Q: Which surface of the target does the binder cover? The target is a protein annotated as "Pathogenicity locus", from Verrucomicrobiota, possibly just one domain of it, and the binder is an 88-residue minibinder.

Target: MAVLKREKKTDYAALSSSFMRIPQMKVDVARCLLDIGLTQVYQLEGRAPDSLLAEIKARKDNVREDVIAYLRMAVYFAENQPPDVRKLYPTEWM

Starting binder: SYTDEEIAEEIDEAIREFGFMHEAFDAIRARERAEGRELSEEEIMRVLRRRLHEVLDEEPEVLEDFEFLFEEYPELFRRRVIAHLRAQ

Computed backbone of the complex, before any changes:
Amino acid sequence: MAVLKREKKTDYAALSSSFMRIPQMKVDVARCLLDIGLTQVYQLEGRAPDSLLAEIKARKDNVREDVIAYLRMAVYFAENQPPDVRKLYPTEWM
Amino acid sequence: SYTDEEIAEEIDEAIREFGFMHEAFDAIRARERAEGRELSEEEIMRVLRRRLHEVLDEEPEVLEDFEFLFEEYPELFRRRVIAHLRAQ
């Protein structure tokens, strides 16, 4: 029994993932990263965002157009600690 | 109905489990460092609530669960949040 119940359609694995520690990250993008076999933010270091997008599109249909902005931001976050907080918005990476 | 102990355990688990809770705490600590002061407990809860609305905008059922805590168990939620935020 829990106040914060796990709904059948809610992706708790994605919500719980380390990718959700990235500011402004969205659950569907975290799910995409999990689906291509990544589990930790540090695994984004050295990855090309376009390559990550290609891997996602090889496995998933209907990938929204702004996912690339999230991937660029996520790779930046992984490679730059501490990050410049002004760069932690997907609109900065479109 | 739920006891305070049951609610506290659910709060503690949510704080430990969700990456977005860790992100919110990191953001609060970063703001405290930049301003050279600790945020008040009221400021902390406002920042947390705002960030949860941002991250959970497409997850309304999860957001509703957190809103239940803000509305029905505000003092308990605040106490657990502050305890976790100030833990080493």
């Amino acid at each position: 029994m829990a106040v914060l119940k796990r709904e059948k359609k809610t992706d708790y694995a994605a919500l719980s993932s380390s990718f959700m520690r990235i500011p402004q990250m969205k659950v569907d993008v975290a799910r995409c990263l999990l689906d291509i076999g990544l589990t930790q933010v540090y695994q984004l270091e050295g990855r090309a965002p376009d390559s990550l997008l290609a891997e996602i599109k090889a496995r998933k249909d209907n990938v929204r157009e702004d996912v690339i902005a999230y991937l660029r931001m996520a790779v930046y976050f992984a490679e730059n600690q501490p990050p410049d907080v002004r760069k932690l918005y997907p609109t900065e990476w479109m | 109905s739920y006891t305070d102990e049951e609610i506290a355990e659910e709060i503690d688990e949510a704080i430990r489990e969700f990456g977005f809770m860790h992100e919110a705490f990191d953001a609060i600590r970063a703001r405290e460092r930049a301003e050279g002061r600790e945020l008040s407990e009221e400021e902390i809860m406002r920042v947390l609530r705002r960030r949860l609305h941002e991250v959970l905008d497409e997850e309304p059922e999860v957001l509703e669960d957190f809103e239940f805590l803000f509305e029905e168990y505000p003092e308990l939620f605040r106490r657990r949040v502050i305890a976790h935020l100030r833990a080493q």

A: It covers the target's N-terminal stretch, including V3, L4 and R6, a helical patch with Y12 and L15, and the segment from R21 to V27. All structures and effects described here come from computation, with no experimental measurement.

Q: The first step mutates the binder from Y to F at position 2, E to K at 6, G to S at 19 and F to R at 20. Is this variant predicted to be a poorer binder than the parent, the best design so far?

A: Yes, far poorer, with no reliable pose. In the parent, G19 makes a backbone hydrogen bond with target L15, and F20 rests against that leucine. A charged arginine may suit this greasy spot badly, but the four mutations cannot be separated.

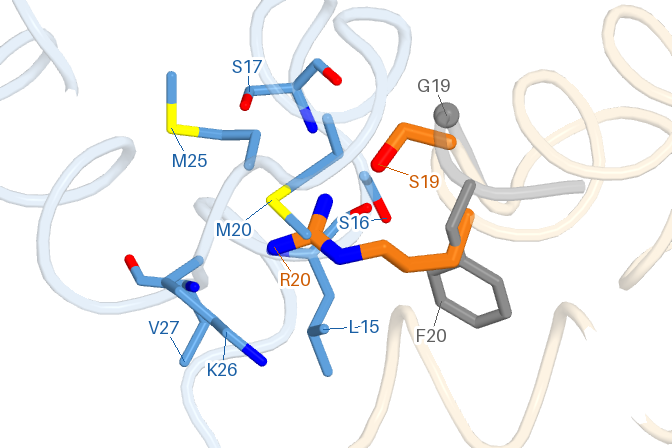
G to S at 19 and F to R at 20, overlaid on the parent's pose near target L15 and M20, with old side chains gray, new ones orange and target residues blue. The close-ups each come from a single predicted structure, whose polar contacts are dashed; some don't hold up in repeat predictions, and the text doesn't count them.

Q: Does predicted binding rise after I to E at position 7, F to Y at 20, E to H at 23 and L to K at 69?

A: No, it falls steeply, and the placement becomes uncertain. Binder I7 and L69 lie against target V3 and L4, so two hydrophobic contacts are handed to charged residues. That could be costly, though the residues meeting target L15, R21 and P23 change too.

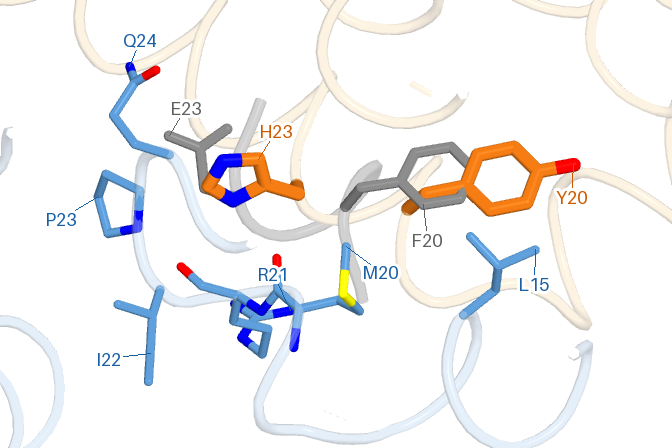
E to H at 23 and F to Y at 20, with target L15, R21 and P23.

Q: Up, down or flat: modelled binding after D to L at position 65?

A: Down, without a dependable pose. Binder D65 touches target V3 and L4 and hydrogen-bonds to the backbone of K5. Leucine's side chain cannot make such a bond, which may outweigh its fit with greasy neighbours.

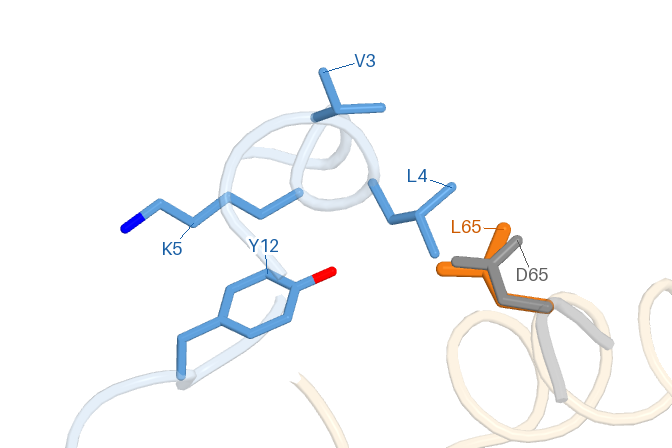
D to L at 65, with target V3, L4 and K5.

Q: With E to H at position 17, is the binder expected to hold on as well as before?

A: No, less well, and its position is unresolved. Binder E17 forms a salt bridge with target R6 and a hydrogen bond to S16. Histidine lacks the negative charge, probably forfeiting the bridge.

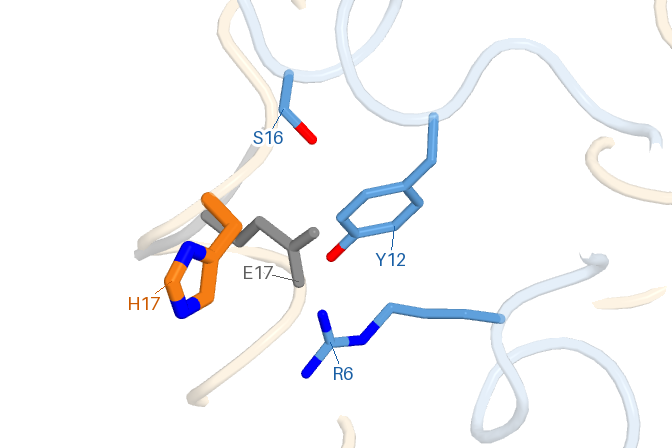
E to H at 17, with target R6 and S16.

Q: Is E to L at position 59 predicted to be beneficial, detrimental or neutral?

A: Detrimental, with no clear docking arrangement. Binder E59 sits in a loop against target V27. Leucine would seem a reasonable partner for valine, so this contact does not explain the loss.

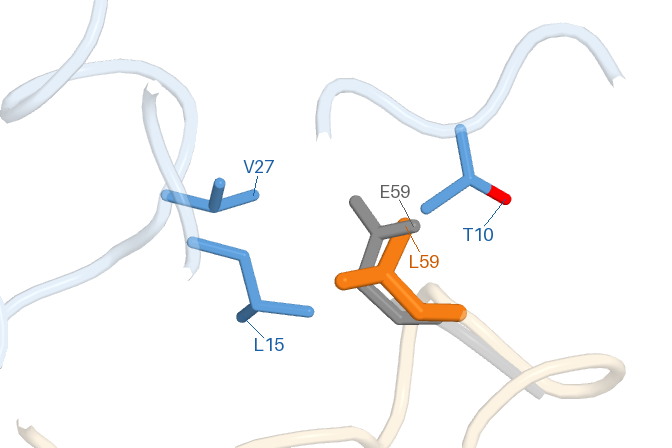
E to L at 59, with target L15 and V27.

Q: What is the computed effect of F to I at position 18?

A: Strongly unfavourable, leaving no trustworthy pose. Binder F18 nestles against target Y12 and L15. Isoleucine is also hydrophobic, but smaller and branched, suggesting that this patch needs the ring's reach and flat shape.

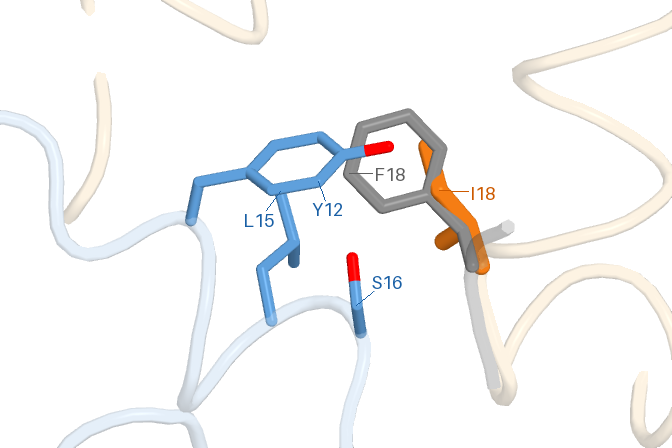
F to I at 18, with target Y12 and L15.

Q: Take Y to P at position 2, A to I at 8, E to Q at 23 and F to Y at 68. Is that a poorer binder in the predictions?

A: Yes, much poorer, and it cannot be placed with confidence. In the parent, Y2 and F68 both touch target V3, E23 meets R21 and P23, and A8 has no lasting contact. Disturbing the cover over V3 may matter, but no single cause is isolated.

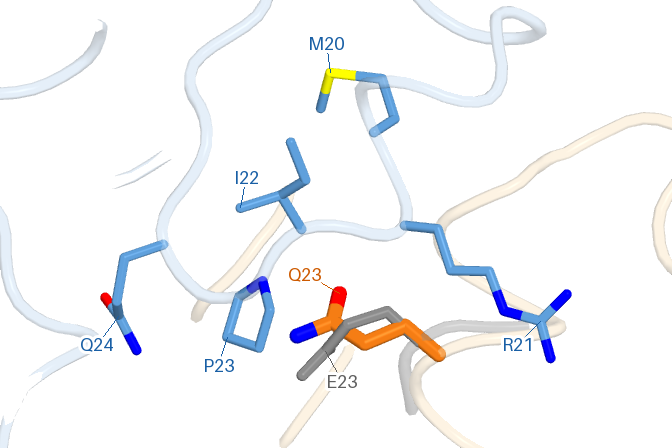
E to Q at 23, with target R21 and P23.

Q: Does computed binding rise after Y to F at position 2, V to R at 55, E to D at 58 and R to Q at 80?

A: Yes, it rises greatly, and this becomes the parent. Binder V55 only grazes target M20 and M25, whereas R55 hydrogen-bonds to the backbones of M20, I22 and M25, lies against M20 and Q24, and bonds through its own backbone to K26. Binder F20 gains a backbone bond with M20, while G19 loses its bond to L15.

F2 keeps target V3 but loses M1, D58 sits near the like-charged target D28, and Q80 stays clear of the interface. The network at 55 is the likeliest explanation, though the gain belongs to all four mutations together.

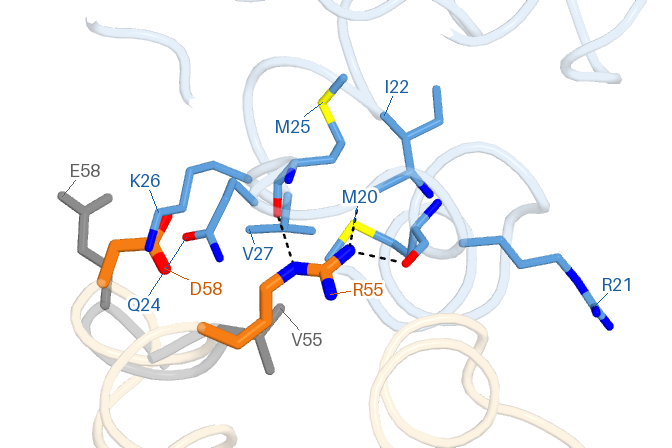
V to R at 55 and E to D at 58, with target M20, I22, M25 and K26.

Q: Up, down or flat in the model: E to K at position 10?

A: Far down, with no settled pose. Binder E10 merely brushes target V3, which explains little. Lysine may be unwelcome near an N-terminal stretch that already carries several positive charges.

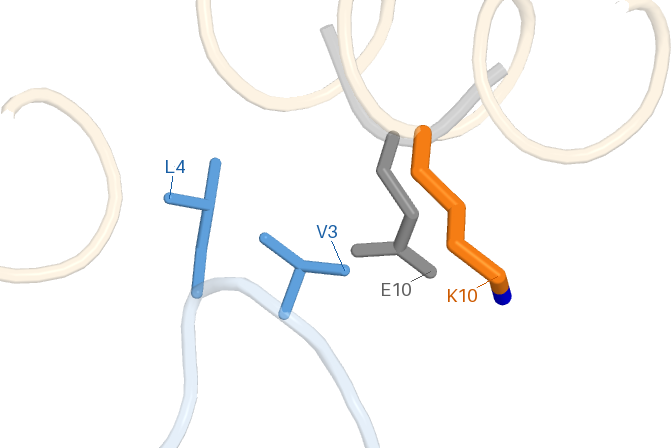
E to K at 10, overlaid on the parent's pose beside target V3 and L4.

Q: After R to Y at position 55, does the modelled binder hold on as well?

A: No, far less well. Y55 keeps contact with target M20 and a hydrogen bond to the I22 backbone, but the bonds to M20, M25 and K26 disappear. Binder H22 gains a bond to target R21, apparently too little compensation. A rigid ring seems unable to meet several backbone groups at once.

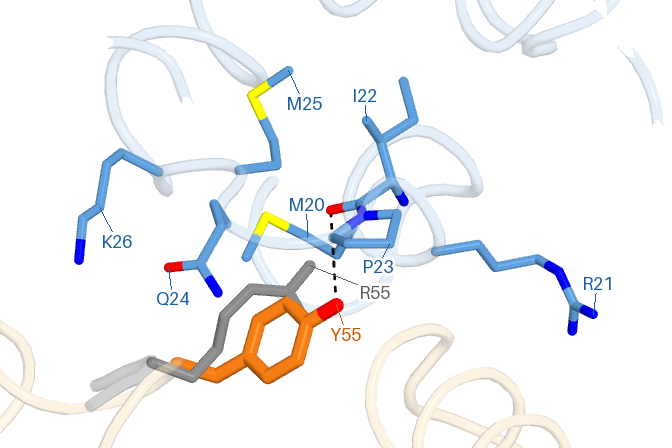
R to Y at 55, with target M20, I22, M25 and K26.

Q: Which predicted label fits E to K at position 61: beneficial, detrimental or neutral?

A: Neutral, so the parent stays. K61 still lies against target E7 and removes the pairing of like charges, while binder F2 and E10 pick up contacts with target A2 and V3. Charge here does not seem decisive.

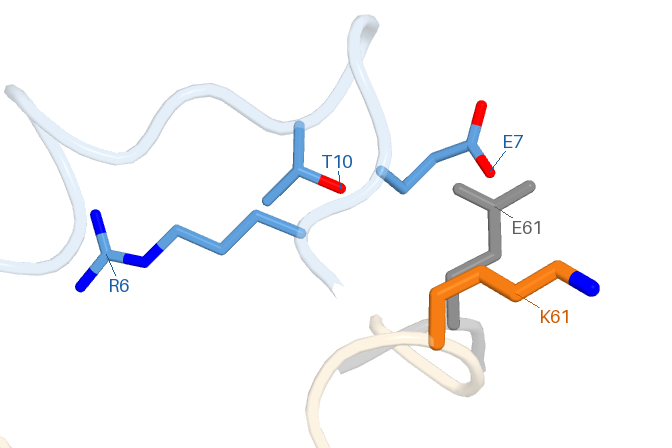
E to K at 61, with target R6 and E7.

Q: What is the predicted effect of E to K at position 54, R to E at 55, D to S at 57 and D to P at 58?

A: Very unfavourable, and no convincing pose emerges. Binder E54, R55 and D57 all engage target K26, the last through a salt bridge. Serine cannot keep that bridge, glutamate cannot donate arginine's hydrogen bonds, and proline constrains the loop. Any of the four mutations could contribute.

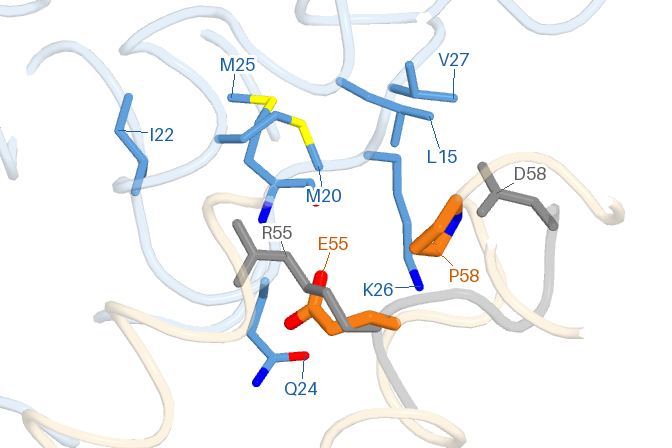
R to E at 55 and D to P at 58, overlaid on the parent's pose near target M20, M25 and K26.

Q: Does F to Y at position 20, on its own, give a poorer predicted binder?

A: Yes, markedly poorer. The backbone bond with target M20 survives, but the contact with L15 is lost. The added hydroxyl presumably fits this hydrophobic spot badly, which may also have hurt the second step.

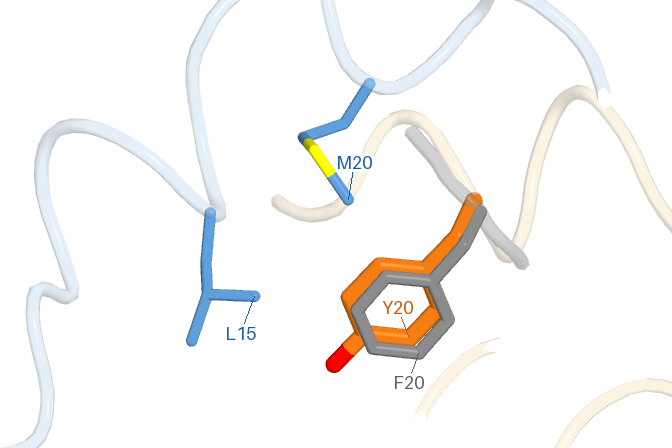
F to Y at 20, with target L15 and M20.

Q: Is binding expected to rise after E to T at position 64?

A: No, it falls sharply, and the pose becomes doubtful. Binder E64 has no persistent target contact, so contacts offer no explanation. Threonine is less suited to helices and might unsettle the one carrying D65.

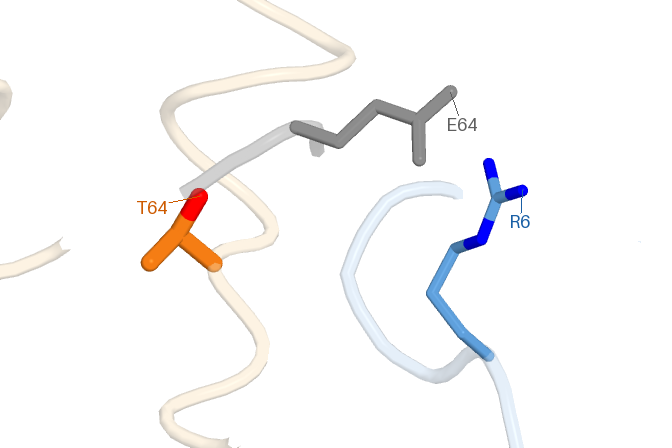
E to T at 64, overlaid on the parent's pose near target R6.

Q: Up, down or flat: computed binding after E to D at position 61?

A: Up, and the mutation is carried forward. D61 still touches the like-charged target E7. The gains lie elsewhere: binder E17 forms a salt bridge with target R6, D65 bonds to the R6 backbone, and L69 meets L4. The shorter side chain may let the target's N-terminal stretch settle better.

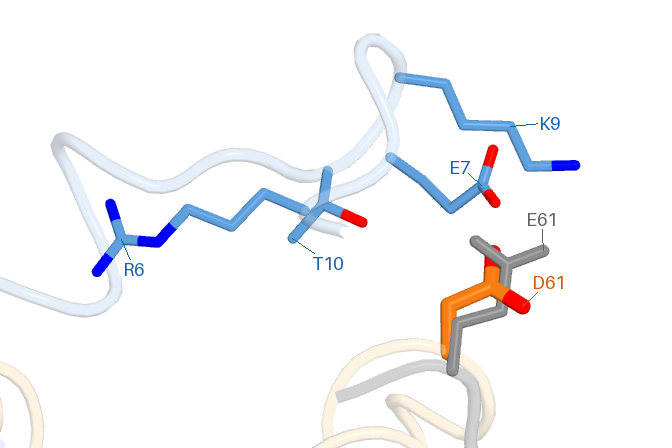
E to D at 61, with target R6, E7 and K9.

Q: With R to Q at position 55, is the predicted hold as good as before?

A: Yes, and even better, making this the parent. Q55 keeps the bonds to the backbones of target M20 and M25, and the one to K26, but drops I22. Binder G19 regains its bond to L15 and E54 gains one to Q24, while the bonds from F20 to M20 and D65 to R6 go. A flexible hydrogen-bond donor seems to matter more here than positive charge.

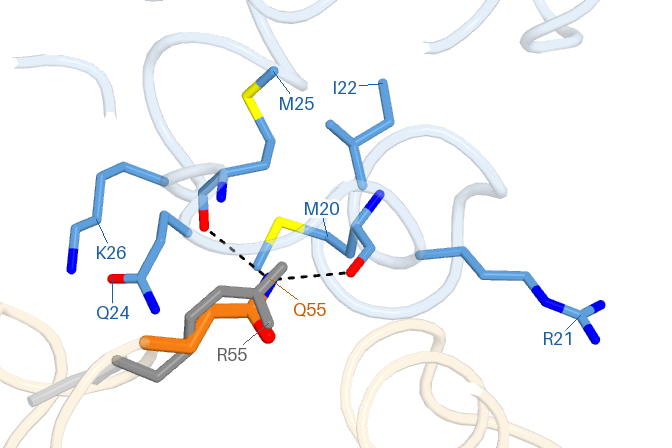
R to Q at 55, with target M20, M25 and K26.

Q: Is R to V at position 51 beneficial, detrimental or neutral, as computed?

A: Detrimental, so it is dropped. Binder R51 has only a glancing contact with target P23, and V51 has none that lasts. Binder I7 also loses target V3, perhaps reflecting a shift in the pose.

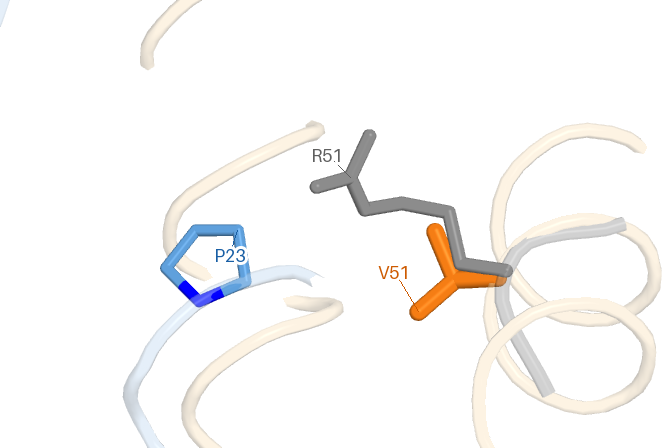
R to V at 51, with target P23.

Q: Which design comes out best overall?

A: The one with Y to F at 2, V to Q at 55, E to D at 58 and 61, and R to Q at 80. It is predicted to bind far better than the start, with a confidently modelled interface.

Final binder: SFTDEEIAEEIDEAIREFGFMHEAFDAIRARERAEGRELSEEEIMRVLRRRLHEQLDDEPDVLEDFEFLFEEYPELFRRQVIAHLRAQ

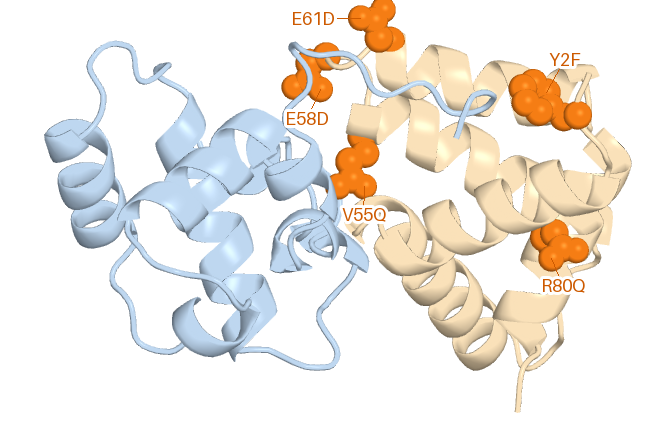
The whole final complex, with the target pale blue, the binder pale orange and side chains that differ from the start as orange spheres.

Q: What does this target want from a binder?

A: The predictions favour phenylalanines at binder positions 18 and 20 against the target's Y12 and L15 patch, and a flexible donor at 55, glutamine ahead of arginine, for the backbone around M20 and M25. They favour E17 facing target R6, D65 at the K5 backbone, and the short aspartate at 61. Hydrophobic I7, F68 and L69 cover target V3 and L4, and D57 pairs with K26, though these are only ever changed in groups.

The predictions disfavour isoleucine at 18, tyrosine at 20 or 55, and valine at 51. They also favour keeping the glutamates at 10, 59 and 64, even though their contacts give little hint of their importance.